The starting design was an 82-residue helical minibinder set against the strands and loops of a DUF3016 domain-containing protein from Pseudoalteromonadaceae. All structures and binding effects described here were computed, not measured.

Target sequence: MKIVKKMALAMVIALPAFAHAGEAKVKWHDFNDYRDVRPGNNSPKGAFHKNVAKSFEKHFNKLAEQLPDGYTFNVEVTELDLAGDVRFGTMNELRIIKPIYFPRIDLNYSITDKDGKVISEAKDVKLKDMGFMDRMKMGRDEAYYYDKRLISDWFEDELLPSLNLGE

Starting design: SLFSGMSRAEQLAAKIIEALDNDSAEDLKEAIKEFRAYYKSYGVDPTLDNIAFFLANFYEKYEGEDISEEEVRRLLNEVLSQ

The binder's second helix and the following loop laid F35, Y39, Y42 and V44 against the target loop carrying K98, P99 and I100. Its third helix gathered F53, F54 and N57 around target F102, with the latter two also reaching M130. From the first helix, E10 packed against that same methionine.

Polar contacts accompanied this largely hydrophobic patch. Binder Y38 and R8 hydrogen-bonded to target D134, the latter in a backbone interaction, and binder N57 to target K128. Salt bridges joined binder E60 to target K126 and K128, and binder E69 to target R35.

## Variant 1: A9P

Under the A9P variant, interaction with the target was predicted to be favoured. Alanine in the first helix had only brushed target M130 and D134, and proline added a light touch on G131. Further away, binder P46 and N50 gained packing against target I100. Proline restricts the backbone and often suits the start of a helix, so it may have helped by settling the binder's position. A9P was carried forward in the working design.

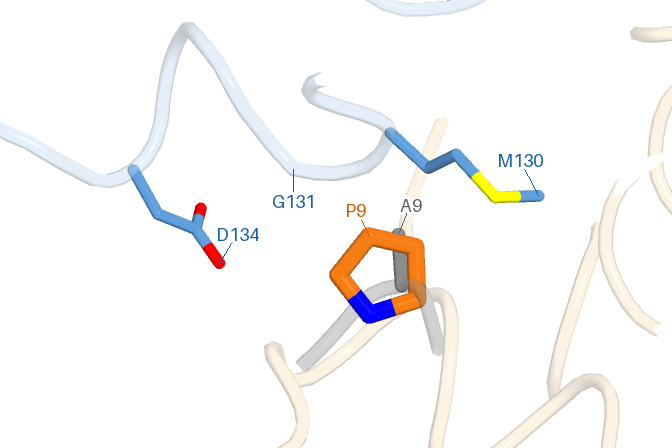
A9P is shown with the old side chain in gray, the new one in orange, and target M130, G131 and D134 in blue. Dashes in these pictures mark polar contacts in a single prediction; some don't hold up in repeat predictions, and the text doesn't count them.

## Variant 2: P9F

P9F likely made the binder much looser than the working design, according to the prediction. Proline had skimmed target M130, G131 and D134, whereas the phenylalanine variant could not be placed reliably on the target. Added bulk or lost backbone restraint could have been responsible.

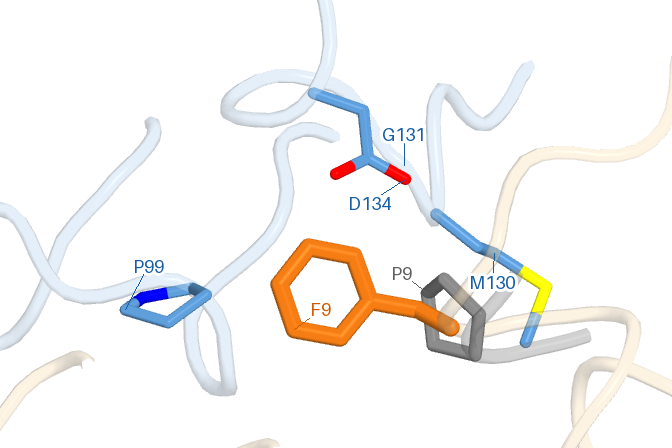
P9F is shown beside target P99, M130, G131 and D134.

## Variant 3: P46V

It seemed that P46V left predicted affinity about where it was. This binder loop position lost its packing against target I100, as did V44, which also left K98, while binder F53 left target R104. In exchange, binder Y42 packed against target M133 and hydrogen-bonded to its backbone, and binder F54 reached I100. The gains may have offset the losses, and P46 was retained.

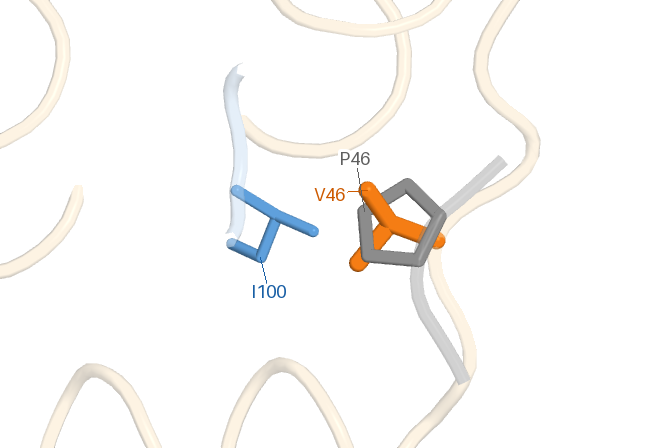
P46V is shown with target I100.

## Variant 4: P9S

With P9S, the modelled interaction was strongly disfavoured. Proline's light contacts with target M130, G131 and D134 gave way to an uncertain binding arrangement. Since small serine and large phenylalanine both fared badly, bulk alone was an unlikely explanation, and the constrained proline ring seemed to matter.

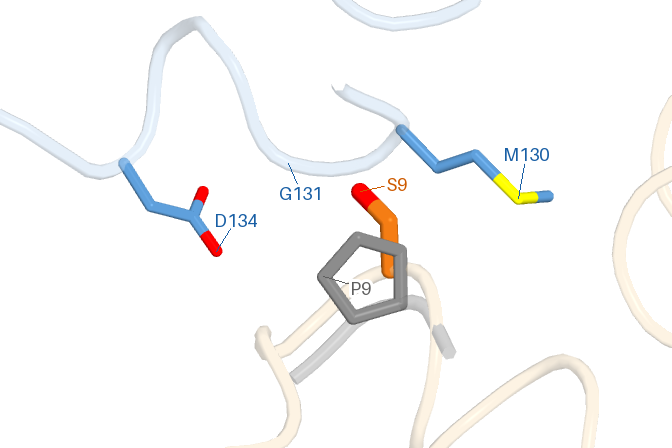
P9S appears alongside target M130, G131 and D134.

## Variant 5: V44D

V44D was predicted to make a much looser binder. Valine in the binder loop had rested against target K98 and I100, and with aspartate no dependable complex emerged. Although a nearby lysine might seem to invite an acid, valine probably used its hydrocarbon stem, and a carboxylate would be costly to strip of water beside isoleucine.

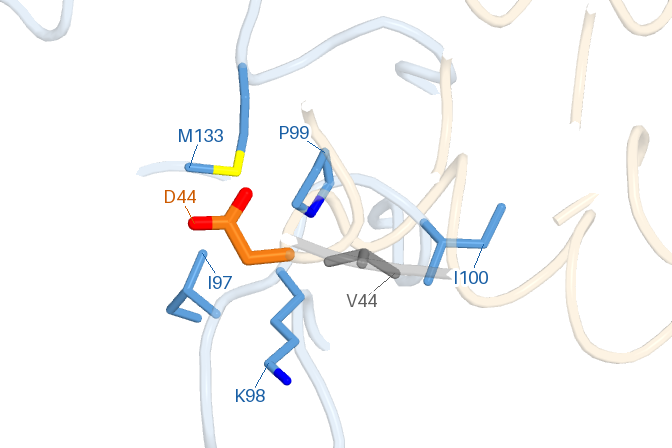
V44D is laid onto the earlier design's pose, near target K98, P99 and I100.

## Variant 6: Y42H

Y42H appeared to leave computed affinity higher. Both tyrosine and histidine packed from the second helix against target P99, so the contacts did not explain the gain. The smaller ring may simply have fitted this site more comfortably. Y42H joined A9P in the working design.

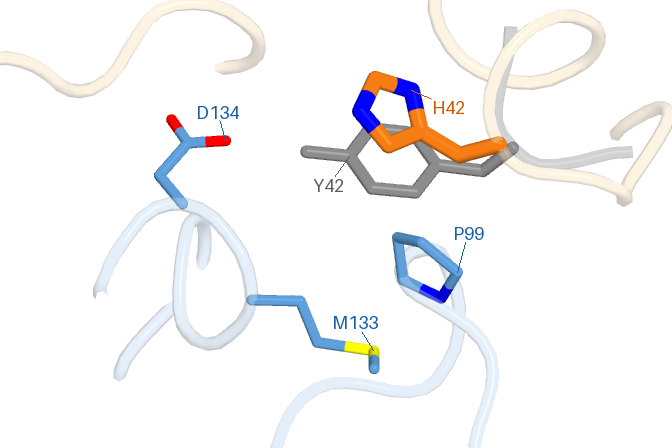
Y42H is shown with target P99, M133 and D134.

## Variant 7: F54Y

Under the F54Y variant, binding was predicted to be strongly disfavoured. Tyrosine preserved this third-helix position's packing against target F102 and M130, reached I100 and hydrogen-bonded to the M130 backbone. Binder K61 also gained M130, while binder N50 lost I100. Burying the hydroxyl may have cost more than its hydrogen bond repaid, a reminder that extra contacts need not improve a design.

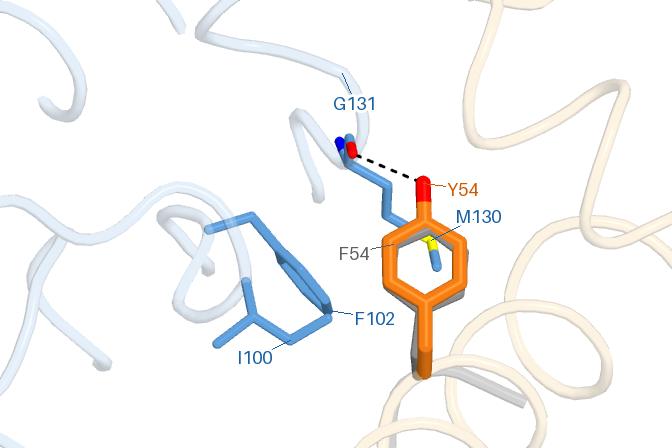
F54Y appears among target I100, F102, M130 and G131.

## Variant 8: E69F

E69F made the binder, as modelled, far looser than the working design. Glutamate in the fourth helix had formed a salt bridge with target R35, whereas phenylalanine found no lasting partner. The penalty plausibly came from exchanging a complementary charge for a hydrophobic ring with no target surface to cover.

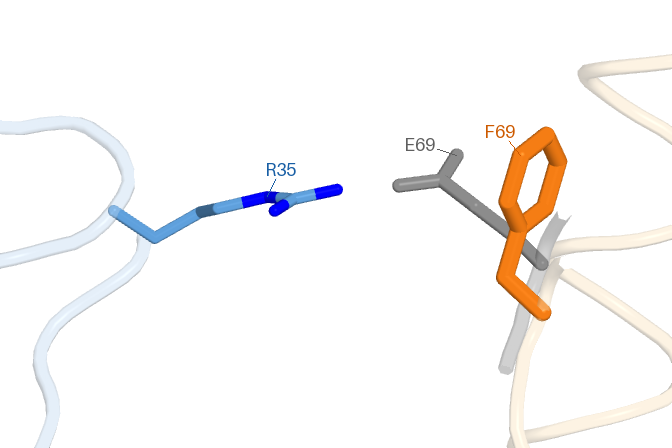
E69F is shown with target R35.

## Variant 9: F54V

It seemed that F54V left predicted affinity much lower. Valine kept target M130 and reached I100 but lost F102. Binder F35 and P46 also came away from I100, and F53 from target R35. New hydrogen bonds from binder N57 to target R104 and from binder K61 to the target K128 backbone apparently did not compensate, nor did closer packing of binder P9 against target G131. Together with F54Y, this suggested a site suited to a wholly nonpolar aromatic ring.

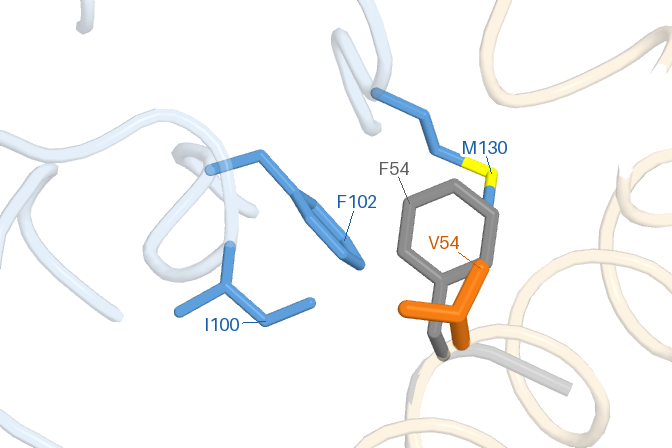
F54V is shown beside target I100, F102 and M130.

## Variant 10: F53E

With F53E, the computed interaction was heavily disfavoured. Phenylalanine in the third helix had lain against target R35, F102 and R104. Glutamate exchanged that packing for a salt bridge with R35 and came close to the negatively charged target D81. One ion pair probably could not offset both the repulsion and the loss of a ring suited to aromatic and arginine neighbours.

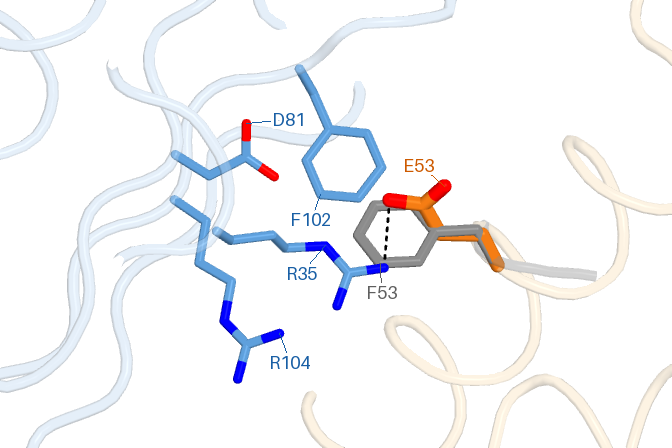
F53E appears with target R35, D81, F102 and R104.

## Variant 11: F58D

F58D was expected to loosen binding greatly relative to the working design. Phenylalanine had only grazed target M130, yet the aspartate variant had no well-defined placement. So faint a contact did not explain the loss. The ring may instead have supported the binder's own fold around the third helix.

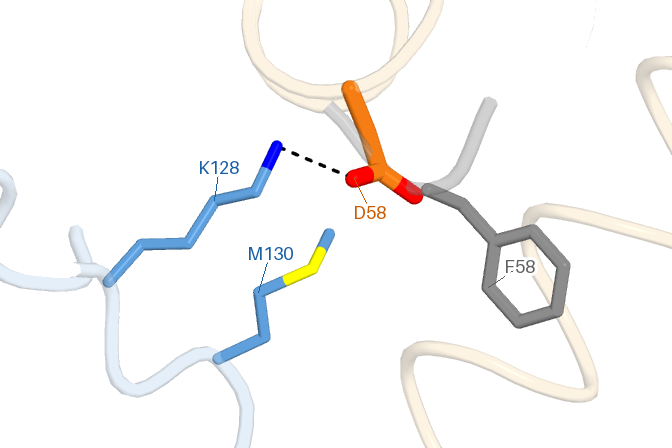
F58D is shown near target K128 and M130.

## Variant 12: S7N

S7N appeared to leave modelled affinity essentially unchanged. In the loop before the first helix, serine and asparagine both made only glancing contact with target M130, G131 and D134. This peripheral site seemed to accept either small polar residue, and serine stayed.

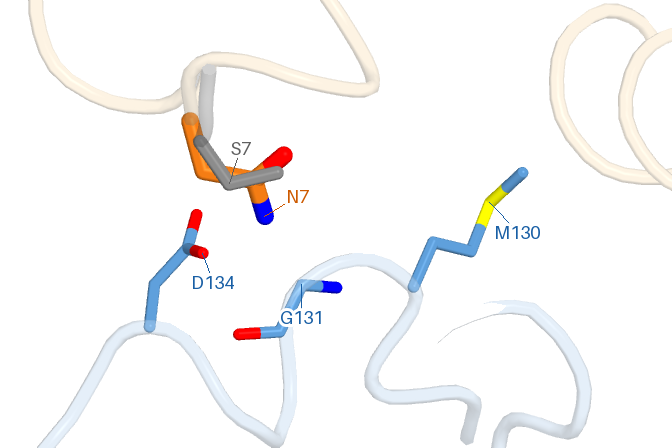
S7N appears beside target M130, G131 and D134.

## Variant 13: F53W

Under the F53W variant, the predicted interaction was largely unaffected. Tryptophan covered target R35, F102 and R104 just as phenylalanine had. An aromatic face seemed to be what mattered, with no evident reward for enlarging it, and the working design kept F53.

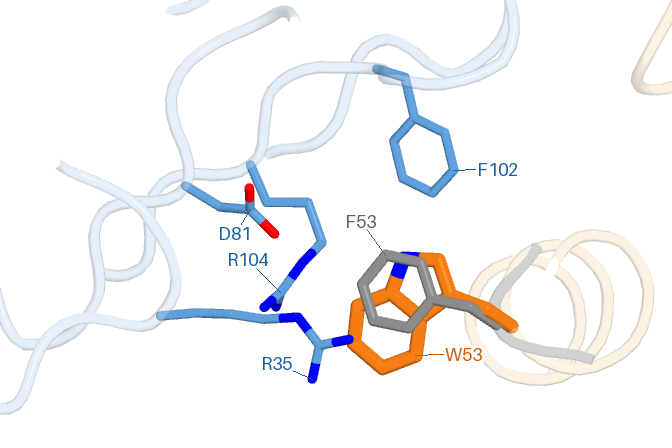
F53W is shown among target R35, D81, F102 and R104.

## Variant 14: F53L

F53L made for a much looser binder in the prediction. Leucine lost target F102 and R104 and scarcely reached R35. Set beside the tolerated tryptophan, this implied that hydrophobicity was not enough. A flat ring can stack against arginine and offer cation–π attraction, which leucine cannot.

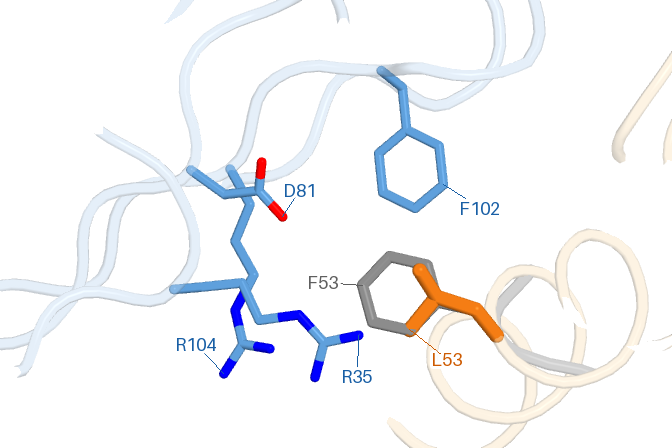
F53L is shown with target R35, D81, F102 and R104.

## Variant 15: Y39V

It seemed that Y39V left computed affinity lower. Tyrosine in the second helix had spanned target P99 and I100, but valine reached only I100. Binder Y38 lost its hydrogen bond to target D134, and binder V44 traded target I100 for Y101. Binder H42 gained a backbone hydrogen bond with target K98, and binder F54 reached I100, but these adjustments apparently fell short of replacing the ring.

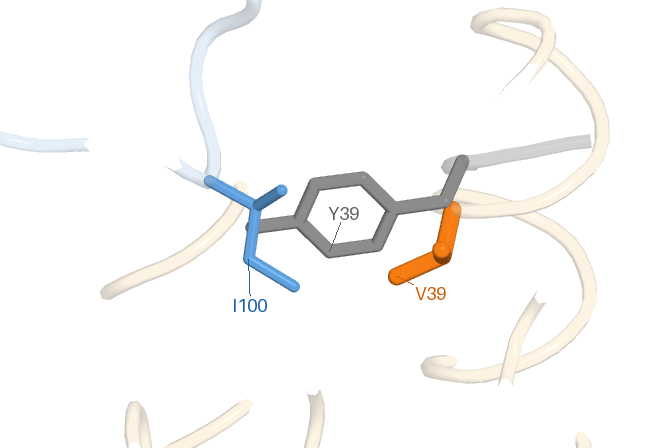
Y39V is shown at target I100, with the old binder laid onto the new pose.

## Variant 16: H42F

With H42F, interaction with the target was predicted to be sharply disfavoured. Phenylalanine kept target P99 and added M133, while binder P9, Y38 and K61 gained contacts with target G131, D134 and K128, respectively. However, binder V44 lost target K98 and I100, and binder P46 lost I100. Histidine had now outperformed both larger rings, perhaps because its size or polarity better suited the neighbouring binder loop.

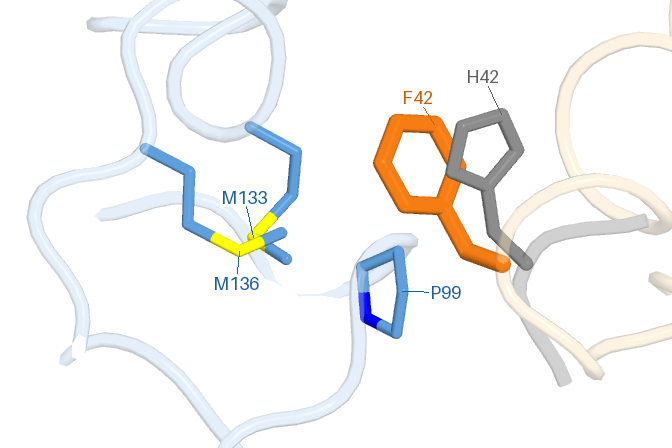
H42F appears beside target P99, M133 and M136.

## Variant 17: E10W

E10W likely made the binder far looser, judging by the computation. Glutamate in the first helix had packed against target M130, but with tryptophan the binder found no convincing position. Although methionine often pairs well with aromatic rings, there may have been too little room here for an indole.

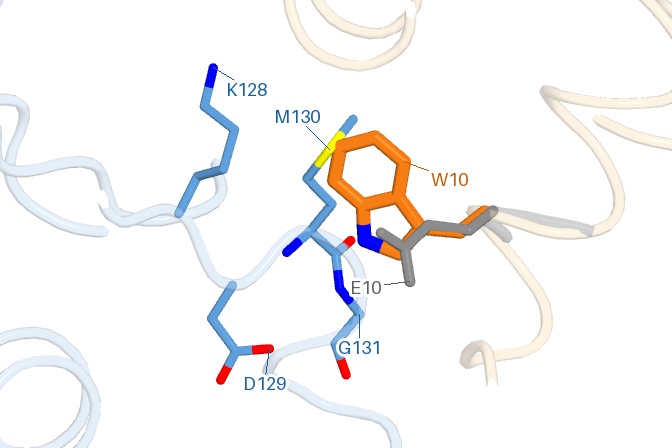
E10W is laid onto the earlier design's pose, beside target K128, D129, M130 and G131.

## Variant 18: R8Y

R8Y seemed to leave predicted affinity much as it was. In the working design, this first-helix arginine only brushed target D134, and tyrosine did the same, while binder P9 packed more closely against D134. The positive charge apparently contributed little, and the mutation was not retained.

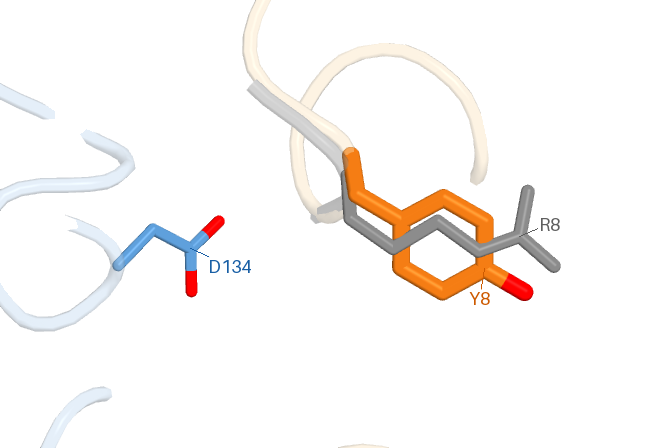
R8Y is shown with target D134.

## What the target asked of a binder

The best design overall was A9P/Y42H, which was predicted to bind far better than the starting design and had a confidently modelled interface.

Final design: SLFSGMSRPEQLAAKIIEALDNDSAEDLKEAIKEFRAYYKSHGVDPTLDNIAFFLANFYEKYEGEDISEEEVRRLLNEVLSQ

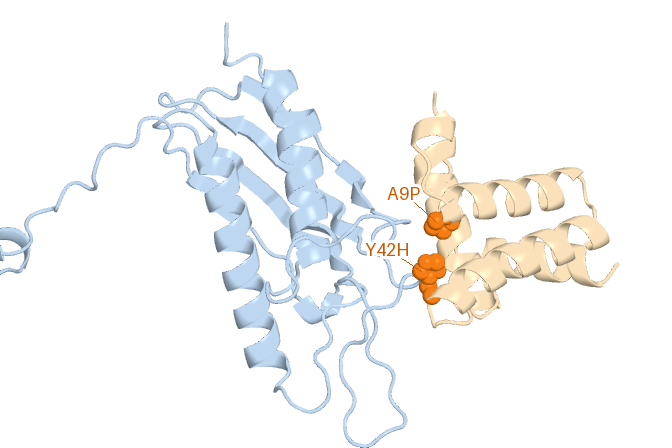
The final complex is shown with the target in pale blue, the binder in pale orange, and the side chains changed by A9P/Y42H as orange spheres.

The predictions favoured close, mostly nonpolar packing over target P99, I100, F102 and M130. Binder F35, Y39, H42, V44, P46 and N50 covered the K98–I100 stretch, with tyrosine preferred to valine at 39, histidine to larger rings at 42, and valine to aspartate at 44. Around target F102, binder position 53 called for an aromatic face, either phenylalanine or tryptophan, while 54 did best with phenylalanine.

Around that patch, the favoured design paired binder E69 with target R35 and binder E60 with target K126 and K128, and kept hydrogen bonds from binder Y38 and N57. Of these four, only E69 was tested by mutation. Proline at binder position 9 and phenylalanine at 58 were preferred despite little direct contact, possibly for structural reasons, whereas positions 7, 8 and 46 each tolerated the one replacement tried.

The predictions argued against acids at the hydrophobic binder positions 44, 53 and 58, aliphatic replacements for interface rings, a hydroxyl at 54 and tryptophan at 10. New hydrogen bonds or salt bridges brought no predicted gain when they came at the expense of established packing.